# Refining a Minibinder Against an SRPBCC Family Protein

A glutamate stood out on the strands of the target, an SRPBCC family protein from Acidobacteriota, because both helices of a 64-residue minibinder reached toward it.

Target sequence: MLPRTDYSVVVPVSAEVAFRAFSDLERLLHRELYEEASWIEGNPWEVGSRIRYIVRKPVKATISAVVTAYDPPRYIALLNHGLGITAEQQVTFAGSLSGDTRVRMVMEFVGKSPELPEEVVQQAVTLYTHDALDSMATLCKKWKGASSSSLG

Starting binder: MEKEKKELLKSFRKLHKKFVKFYSKNSDKGIDTEEWKKQQDVVKKLAEMRKRYLKYDNEFPDDE

In silico complex, binder last:
Amino acid sequence: MLPRTDYSVVVPVSAEVAFRAFSDLERLLHRELYEEASWIEGNPWEVGSRIRYIVRKPVKATISAVVTAYDPPRYIALLNHGLGITAEQQVTFAGSLSGDTRVRMVMEFVGKSPELPEEVVQQAVTLYTHDALDSMATLCKKWKGASSSSLG
Amino acid sequence: MEKEKKELLKSFRKLHKKFVKFYSKNSDKGIDTEEWKKQQDVVKKLAEMRKRYLKYDNEFPDDE
């Protein structure tokens, strides 16, 4: 069985706001984990456009990503390749009538088995998945808090 | 409706597997190369299939 992670958070904002928080890579991605994240080809978030990540863990490596779906405000998919690993990332944004949004990220390896030990790969995928969604949730809470303060 | 969903998913998985193989070999090449030019329509078709599937279901199934 190939490595897989499936993580969800609930955020106190609409799907549109959560989607924007997730798609803002400069604010989303923590420098502790990412040395670089940049759009290298095509227009940002256009299907077929490409992102280069330089990640720090489990080892410093270049990850090439291609946008395989972009359907605001509900769905993003990316195909990632690096360290001989190909992994599909899917992010779903499900807004509720209460104004909250459930955000779910699934990362699943879809190519050949990785050369690194499976446990190491699983730990890394879990780390990056949790970090990305937790970062998004923090941005959402910060943005909601700022809006509430400004209303006075 | 269930049959249409199943056929769409089957078609998607077949085409997606081919694109995954392509990407695994060509992720270091630019989008202006002949290899990538052939694949632009493929990646857009895959994106449309996902969008169509998600009209039937709130989630896109895992590659199982």

This target residue, Glu88, formed a hydrogen bond with binder His16 and a salt bridge with binder Arg50. The structures and changes in binding described here were computed from predicted interfaces, not measured. Each variant mutated the parent sequence, meaning the best binder up to that point.

## Variant 1

Phe19→His changed a first-helix residue resting on target Val66 and Leu79, while Lys44→Ala changed a second-helix residue that grazed target Val47. Predicted affinity decreased sharply, and the binder could not be placed reliably. A polar histidine probably suited the hydrophobic patch poorly, although the two mutations were not separated.

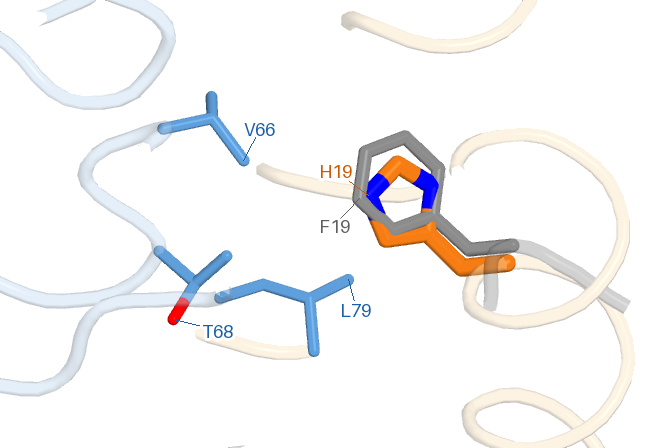
Phe19→His is shown with the old side chain gray, the new one orange, and target Val66, Thr68 and Leu79 blue. Each close-up shows one of several predicted models, with close polar atoms joined by dashes; only those that persist from model to model count as bonds in the text.

## Variant 2

Phe19→Leu replaced the same ring over target Val66 and Leu79, and Gln40→Arg altered a second-helix residue lightly touching target Gly48. The variant came out behind in the prediction. Binder Arg40 gained a salt bridge to target Glu41, but binder Ile31 lost its packing there, and Leu19 reached only target Leu79. Leucine may have been too small to span the patch.

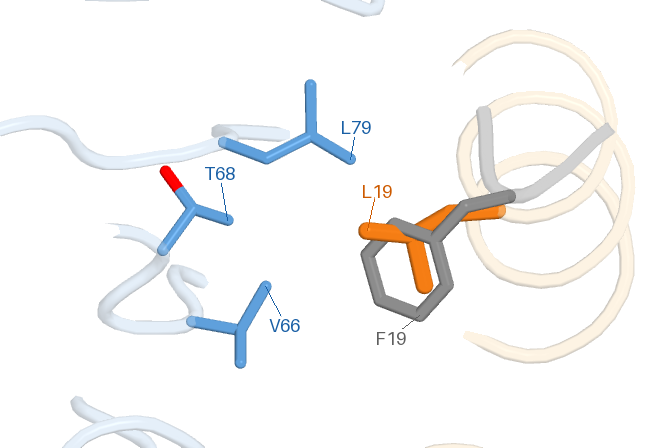
Phe19→Leu appears beside target Val66, Thr68 and Leu79.

## Variant 3

Tyr23→Ser, Trp36→Gln, Arg50→Phe and Lys51→Asn were combined. Binder Tyr23, in the first helix, had hydrogen-bonded to the backbone of target Ser64, Ala65 and Val66, and packed against these and target Leu79, Asn80 and His81. In the binder's second helix, Trp36 had covered target Arg50 and Val66, Arg50 had engaged target Tyr75, Ala77 and Glu88, and Lys51 had brushed target Asp71.

The result was far inferior by the score, with no dependable binding arrangement. Removing three well-connected side chains at once was the likely cause.

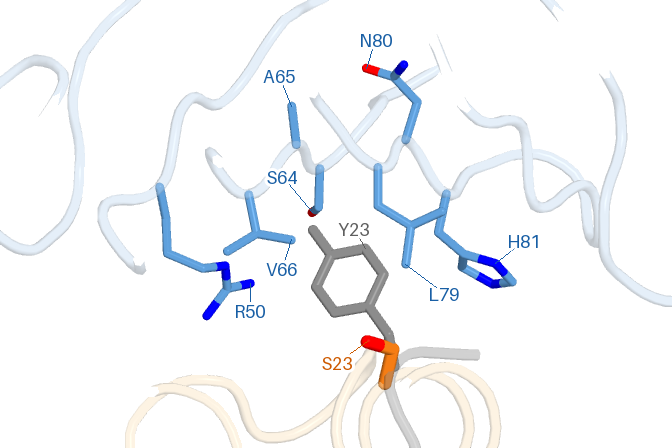
Tyr23→Ser is overlaid on the parent complex near target Ser64, Ala65, Val66 and His81.

## Variant 4

Ser24→Glu replaced a first-helix residue hydrogen-bonded to target Thr86, and Glu59→Asp shortened a residue in the binder's tail that paired with target Arg104. Predicted affinity was essentially unchanged, so the parent sequence stayed. Binder Glu24 kept the bond and added contacts with target His81 and the backbone of target Lys112. Binder Asp59 retained the salt bridge but lost its packing, so gains and losses may have cancelled.

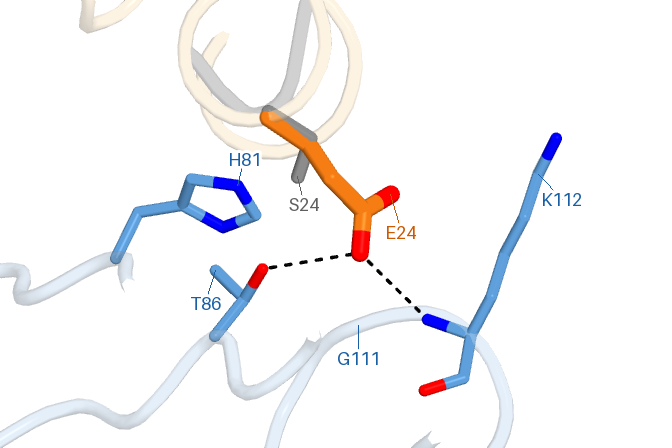
Ser24→Glu is shown with target His81, Thr86 and Lys112.

## Variant 5

Asp63→Ser altered a tail residue whose backbone hydrogen-bonded to target Glu108. The modelled interface improved, and the variant became the parent sequence. Binder Ser63 kept that bond and added one to target Glu88, while the backbone of binder Pro61 gained a bond to target Gln90. A neutral hydroxyl probably sat more comfortably near two glutamates than another negative charge had.

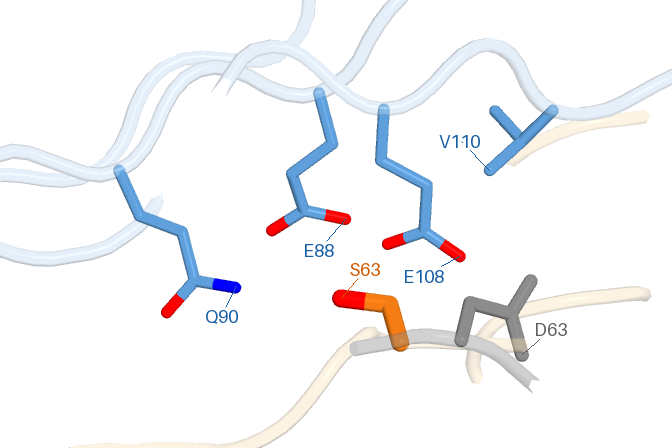
Asp63→Ser appears with target Glu88, Gln90 and Glu108.

## Variant 6

This variant carried His16→Asn, Ile31→Asn, Val43→Leu and Phe60→Val. Binder His16, in the first helix, had bonded to target Glu88, and Ile31, in the loop between the helices, had by now only grazed target Arg50. Binder Val43, in the second helix, had rested on target Thr68, and Phe60, in the tail, on target Tyr75 and Gln90.

Predicted affinity increased, and all four mutations were carried forward. Binder Asn31 formed hydrogen bonds with target Glu41, Gly48 and Arg50. Binder Asn16 preserved its position's bond, whereas Leu43 and Val60 packed less than their predecessors, and binder Arg50 gained a bond to target Gln90. The loop's new polar network was a plausible contributor, but no mutation was isolated.

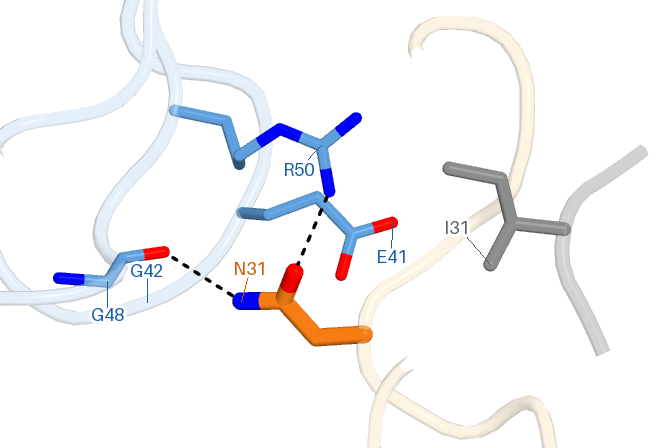
Ile31→Asn is shown in an overlay with target Glu41, Gly48 and Arg50.

## Variant 7

Tyr23→Leu removed the ring that bonded to the target backbone from Ser64 to Val66, and Trp36→Phe shrank the one covering target Arg50 and Val66. The variant was expected to be a much weaker binder, and its placement was uncertain. Hydrophobicity alone apparently did not suffice, since leucine lacked the hydroxyl and phenylalanine offered less surface.

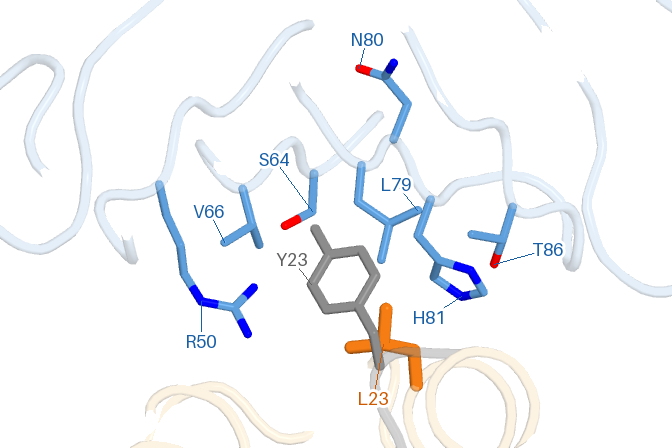
Tyr23→Leu appears among target Ser64, Val66, Leu79 and His81.

## Variant 8

Lys29→Arg, Leu43→Val, Arg50→Asn and Val60→Ile came together. Binder Lys29, in the connecting loop, had bonded through its backbone to target Arg50. Binder Leu43 had skimmed target Val47, Gly48 and Thr68, and binder Val60 had touched target Gln90. Binder Arg50 had lain across target Thr68, Ala69, Tyr75 and Ala77 while bonding to target Glu88 and Gln90.

This combination fell far behind in the prediction and yielded no trustworthy complex. Since the other mutations were conservative, losing the arginine's reach and charge was the leading suspect, though an unproven one.

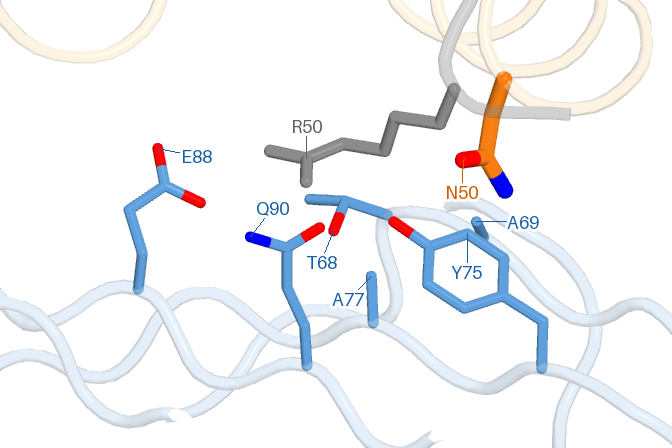
Arg50→Asn is overlaid on the parent complex near target Tyr75, Glu88 and Gln90.

## Variant 9

Lys29→Glu reversed the charge of the loop residue bonded to target Arg50, and Trp36→Val removed the ring lying on target Arg50 and Val66. The modelled interface deteriorated greatly. Neither new residue held a consistent contact, and binder Ser27 and Asn31 also lost backbone bonds to the target. The tryptophan, the lysine or both may have helped position the whole loop.

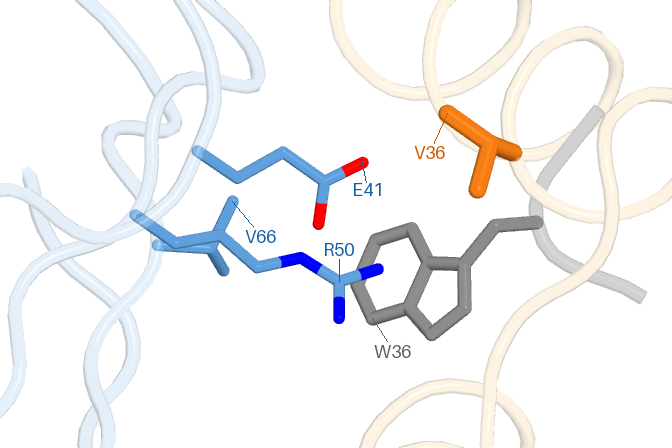
Trp36→Val is shown with target Glu41, Arg50 and Val66.

## Variant 10

Pro61→Thr changed a tail residue whose backbone bonded to target Gln90. This single mutation produced a large decrease in predicted affinity. Binder Thr61 made no lasting contact, binder Arg50 lost its links to target Glu88 and Gln90, and binder Lys51 left target Asp71. Proline's rigid ring probably held the tail in a shape that supported these neighbouring interactions.

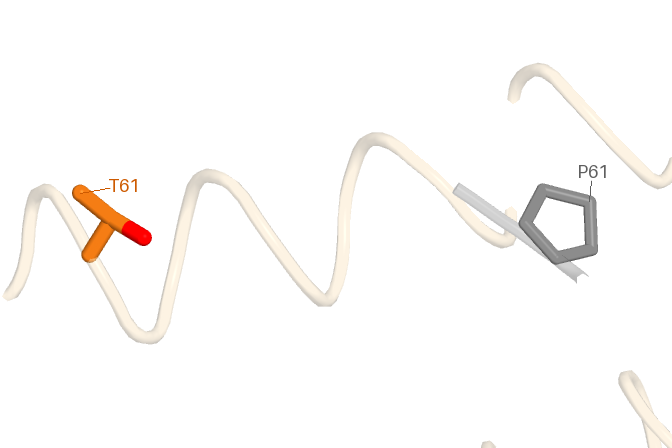
Pro61→Thr is shown in an overlay, with no target residue near enough to draw.

## Variant 11

Ser27→Lys lengthened a loop residue that touched target His81 and bonded through its backbone to target Arg50. The variant finished about level in the prediction and was not adopted. Binder Lys27 kept both contacts, although binder Ser24 lost a backbone bond to target His81. The position seemed tolerant, perhaps because its hydrogen bond did not involve the side chain.

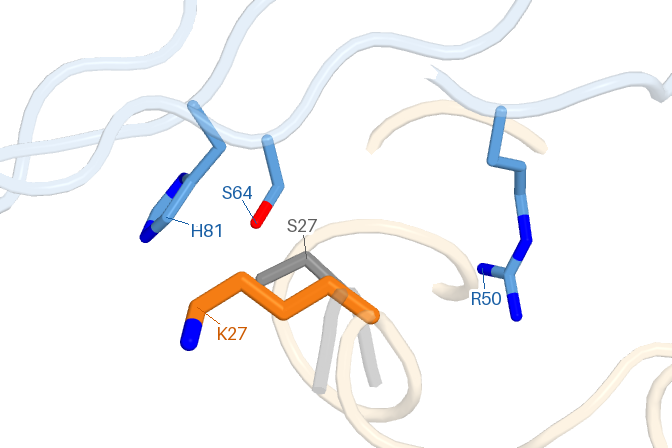
Ser27→Lys appears beside target Arg50, Ser64 and His81.

## Variant 12

Arg50→Ala and Leu54→Tyr in the second helix accompanied Asp62→Ser and Ser63→Thr in the tail. Binder Arg50 had packed widely and bonded to target Glu88 and Gln90, while binder Leu54 had leaned on target Arg74 and Tyr75. Binder Asp62 had grazed target Glu108, to which binder Ser63 was hydrogen-bonded.

The variant was inferior by the score. Binder Ala50 touched only target Tyr75, Tyr54 met target Arg74 and Thr92, Ser62 remained peripheral, and Thr63 bonded to both target Glu88 and Glu108. These new contacts may have partly offset the missing arginine.

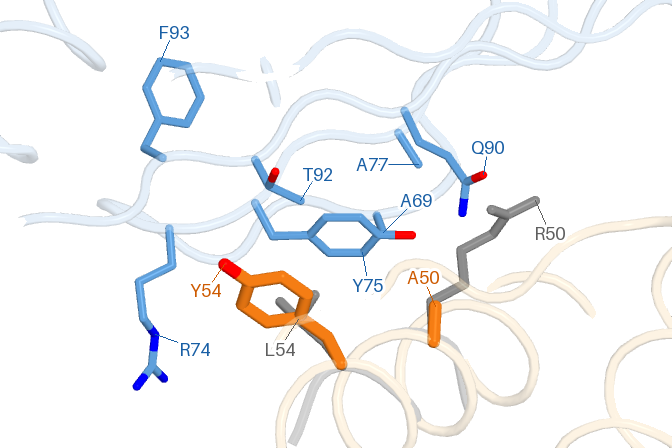
Arg50→Ala and Leu54→Tyr are shown with target Arg74, Tyr75, Gln90 and Thr92.

## Variant 13

Tyr23→Arg replaced the ring seated among target Val66, Leu79 and His81, and Asn26→Pro changed a residue at the end of the first helix that brushed target Arg50. Predicted affinity decreased steeply, and no reliable placement emerged. A flexible, charged side chain probably fitted the tyrosine's site badly, and proline may also have distorted the helix.

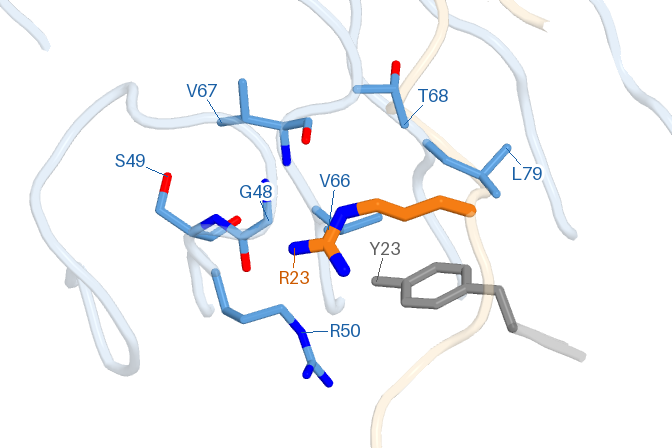
Tyr23→Arg is overlaid on the parent complex near target Arg50, Val66 and Leu79.

## Variant 14

The mutations were Asn31→Asp, Trp36→Phe, Ala47→Phe and Leu54→Val. Binder Asn31 had bonded to target Glu41, Gly48 and Arg50. Along the binder's second helix, Trp36 had contacted target Arg50 and Val66, Ala47 target Val47 and Ala69, and Leu54 target Arg74 and Tyr75.

The variant came out far behind in the prediction, leaving no credible complex to inspect. Repulsion between the aspartate and target Glu41, reduced packing at binder position 36 and crowding at binder position 47 were all possible causes.

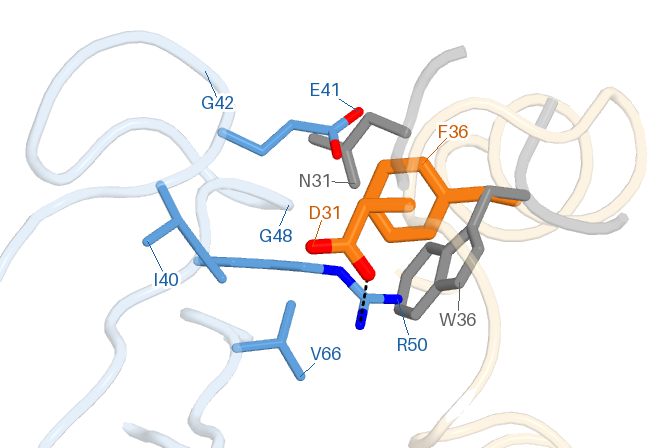
Asn31→Asp and Trp36→Phe appear with target Glu41, Gly48, Arg50 and Val66.

## Variant 15

Phe19→Tyr added a hydroxyl to the ring over target Val66 and Leu79, and Lys55→Tyr replaced a second-helix residue just reaching target Arg74. This variant was expected to be a weaker binder. Binder Tyr55 stayed marginal, Tyr19 packed only against target Leu79, and binder Lys29 and Asn31 lost hydrogen bonds, although Tyr23 and Ser24 in the first helix gained some. As with leucine at position 19, losing contact with target Val66 may have mattered.

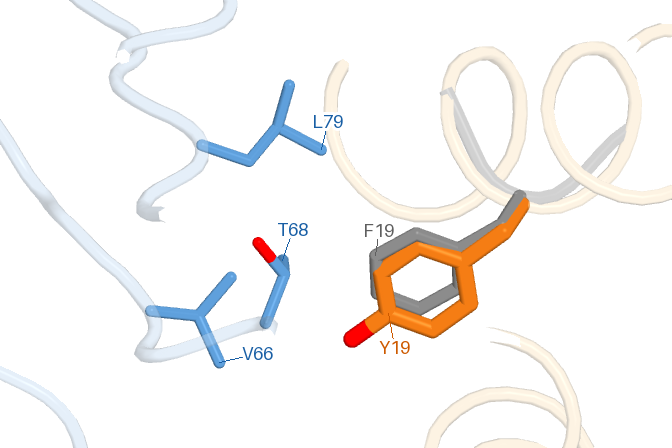
Phe19→Tyr is shown beside target Val66, Thr68 and Leu79.

## Variant 16

Lys55→Asn and Asn58→Gly changed residues in the second helix and tail that had only glanced against target Arg74 and Ala94, respectively. The pair came out ahead in the prediction and entered the parent sequence. Binder Asn55 hydrogen-bonded to target Arg74, while Gly58 had no consistent target partner. Replacing a positive charge beside an arginine with a hydrogen-bond acceptor plausibly helped, though glycine's flexibility might also have let the tail settle.

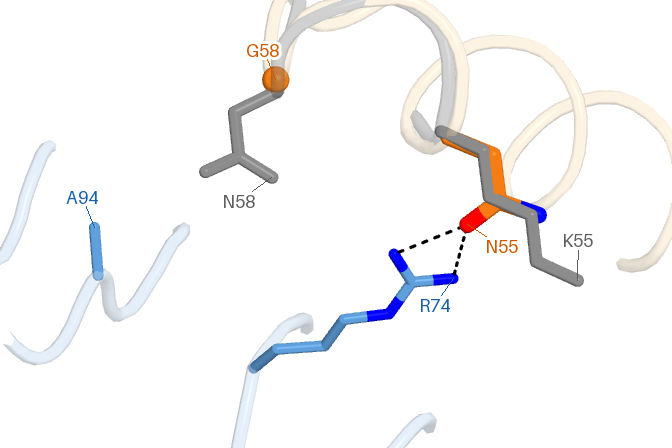
Lys55→Asn and Asn58→Gly appear with target Arg74 and Ala94.

## Variant 17

Ala47→Trp and Lys51→Glu altered second-helix residues that rested against target Val47 and Asp71, respectively. The modelled interface deteriorated severely. The binder shifted, its Trp47 meeting target Ala69 and Asp71 and its Glu51 lying near that same aspartate. Excess bulk and like-charge repulsion were both likely contributors.

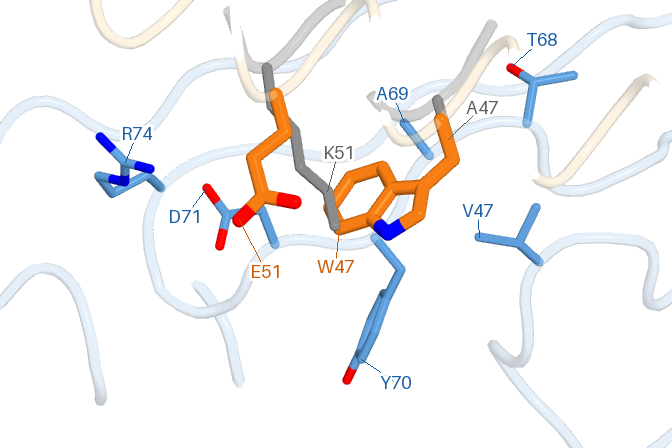
Ala47→Trp and Lys51→Glu are shown with target Val47, Ala69 and Asp71.

## The resulting design

Variant 16 was the best overall, far superior to the starting binder by the score and with a confidently predicted interface. It carried His16→Asn, Ile31→Asn, Val43→Leu, Lys55→Asn, Asn58→Gly, Phe60→Val and Asp63→Ser.

Final sequence: MEKEKKELLKSFRKLNKKFVKFYSKNSDKGNDTEEWKKQQDVLKKLAEMRKRYLNYDGEVPDSE

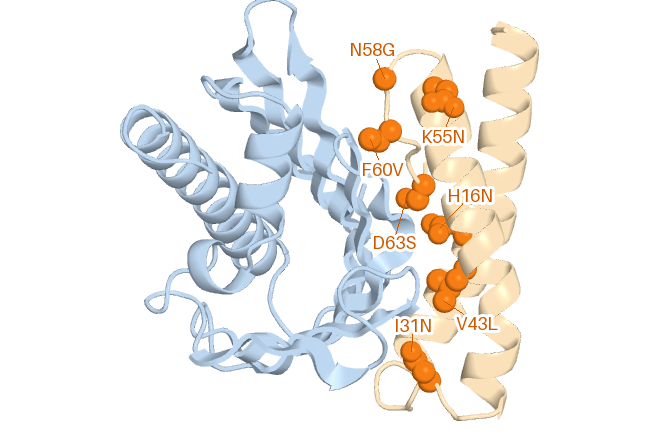
The final complex is shown with the target pale blue, the binder pale orange and the mutated side chains as orange spheres.

## What the target wanted from a binder

The predictions favored an aromatic core on the binder: Phe19 spanning target Val66 and Leu79, Tyr23 bonding to the target backbone, and Trp36 covering target Arg50 and Val66. They also favored a long, positive binder Arg50 reaching target Glu88 and Gln90. Every variant that replaced one of these fell behind, although always alongside other mutations. The evidence for keeping binder Pro61 was direct, because it was mutated alone.

Around this core, the predictions favored neutral hydrogen-bonding side chains facing charged target residues. Binder Ser63 near target Glu108 was the clearest case, while binder Asn16, Asn31 and Asn55 arrived in favorable combinations. The choices they appeared to disfavor were smaller or more polar replacements for the core aromatics, bulky rings at binder position 47, and acidic side chains near target Glu41, Asp71, Glu88 or Glu108.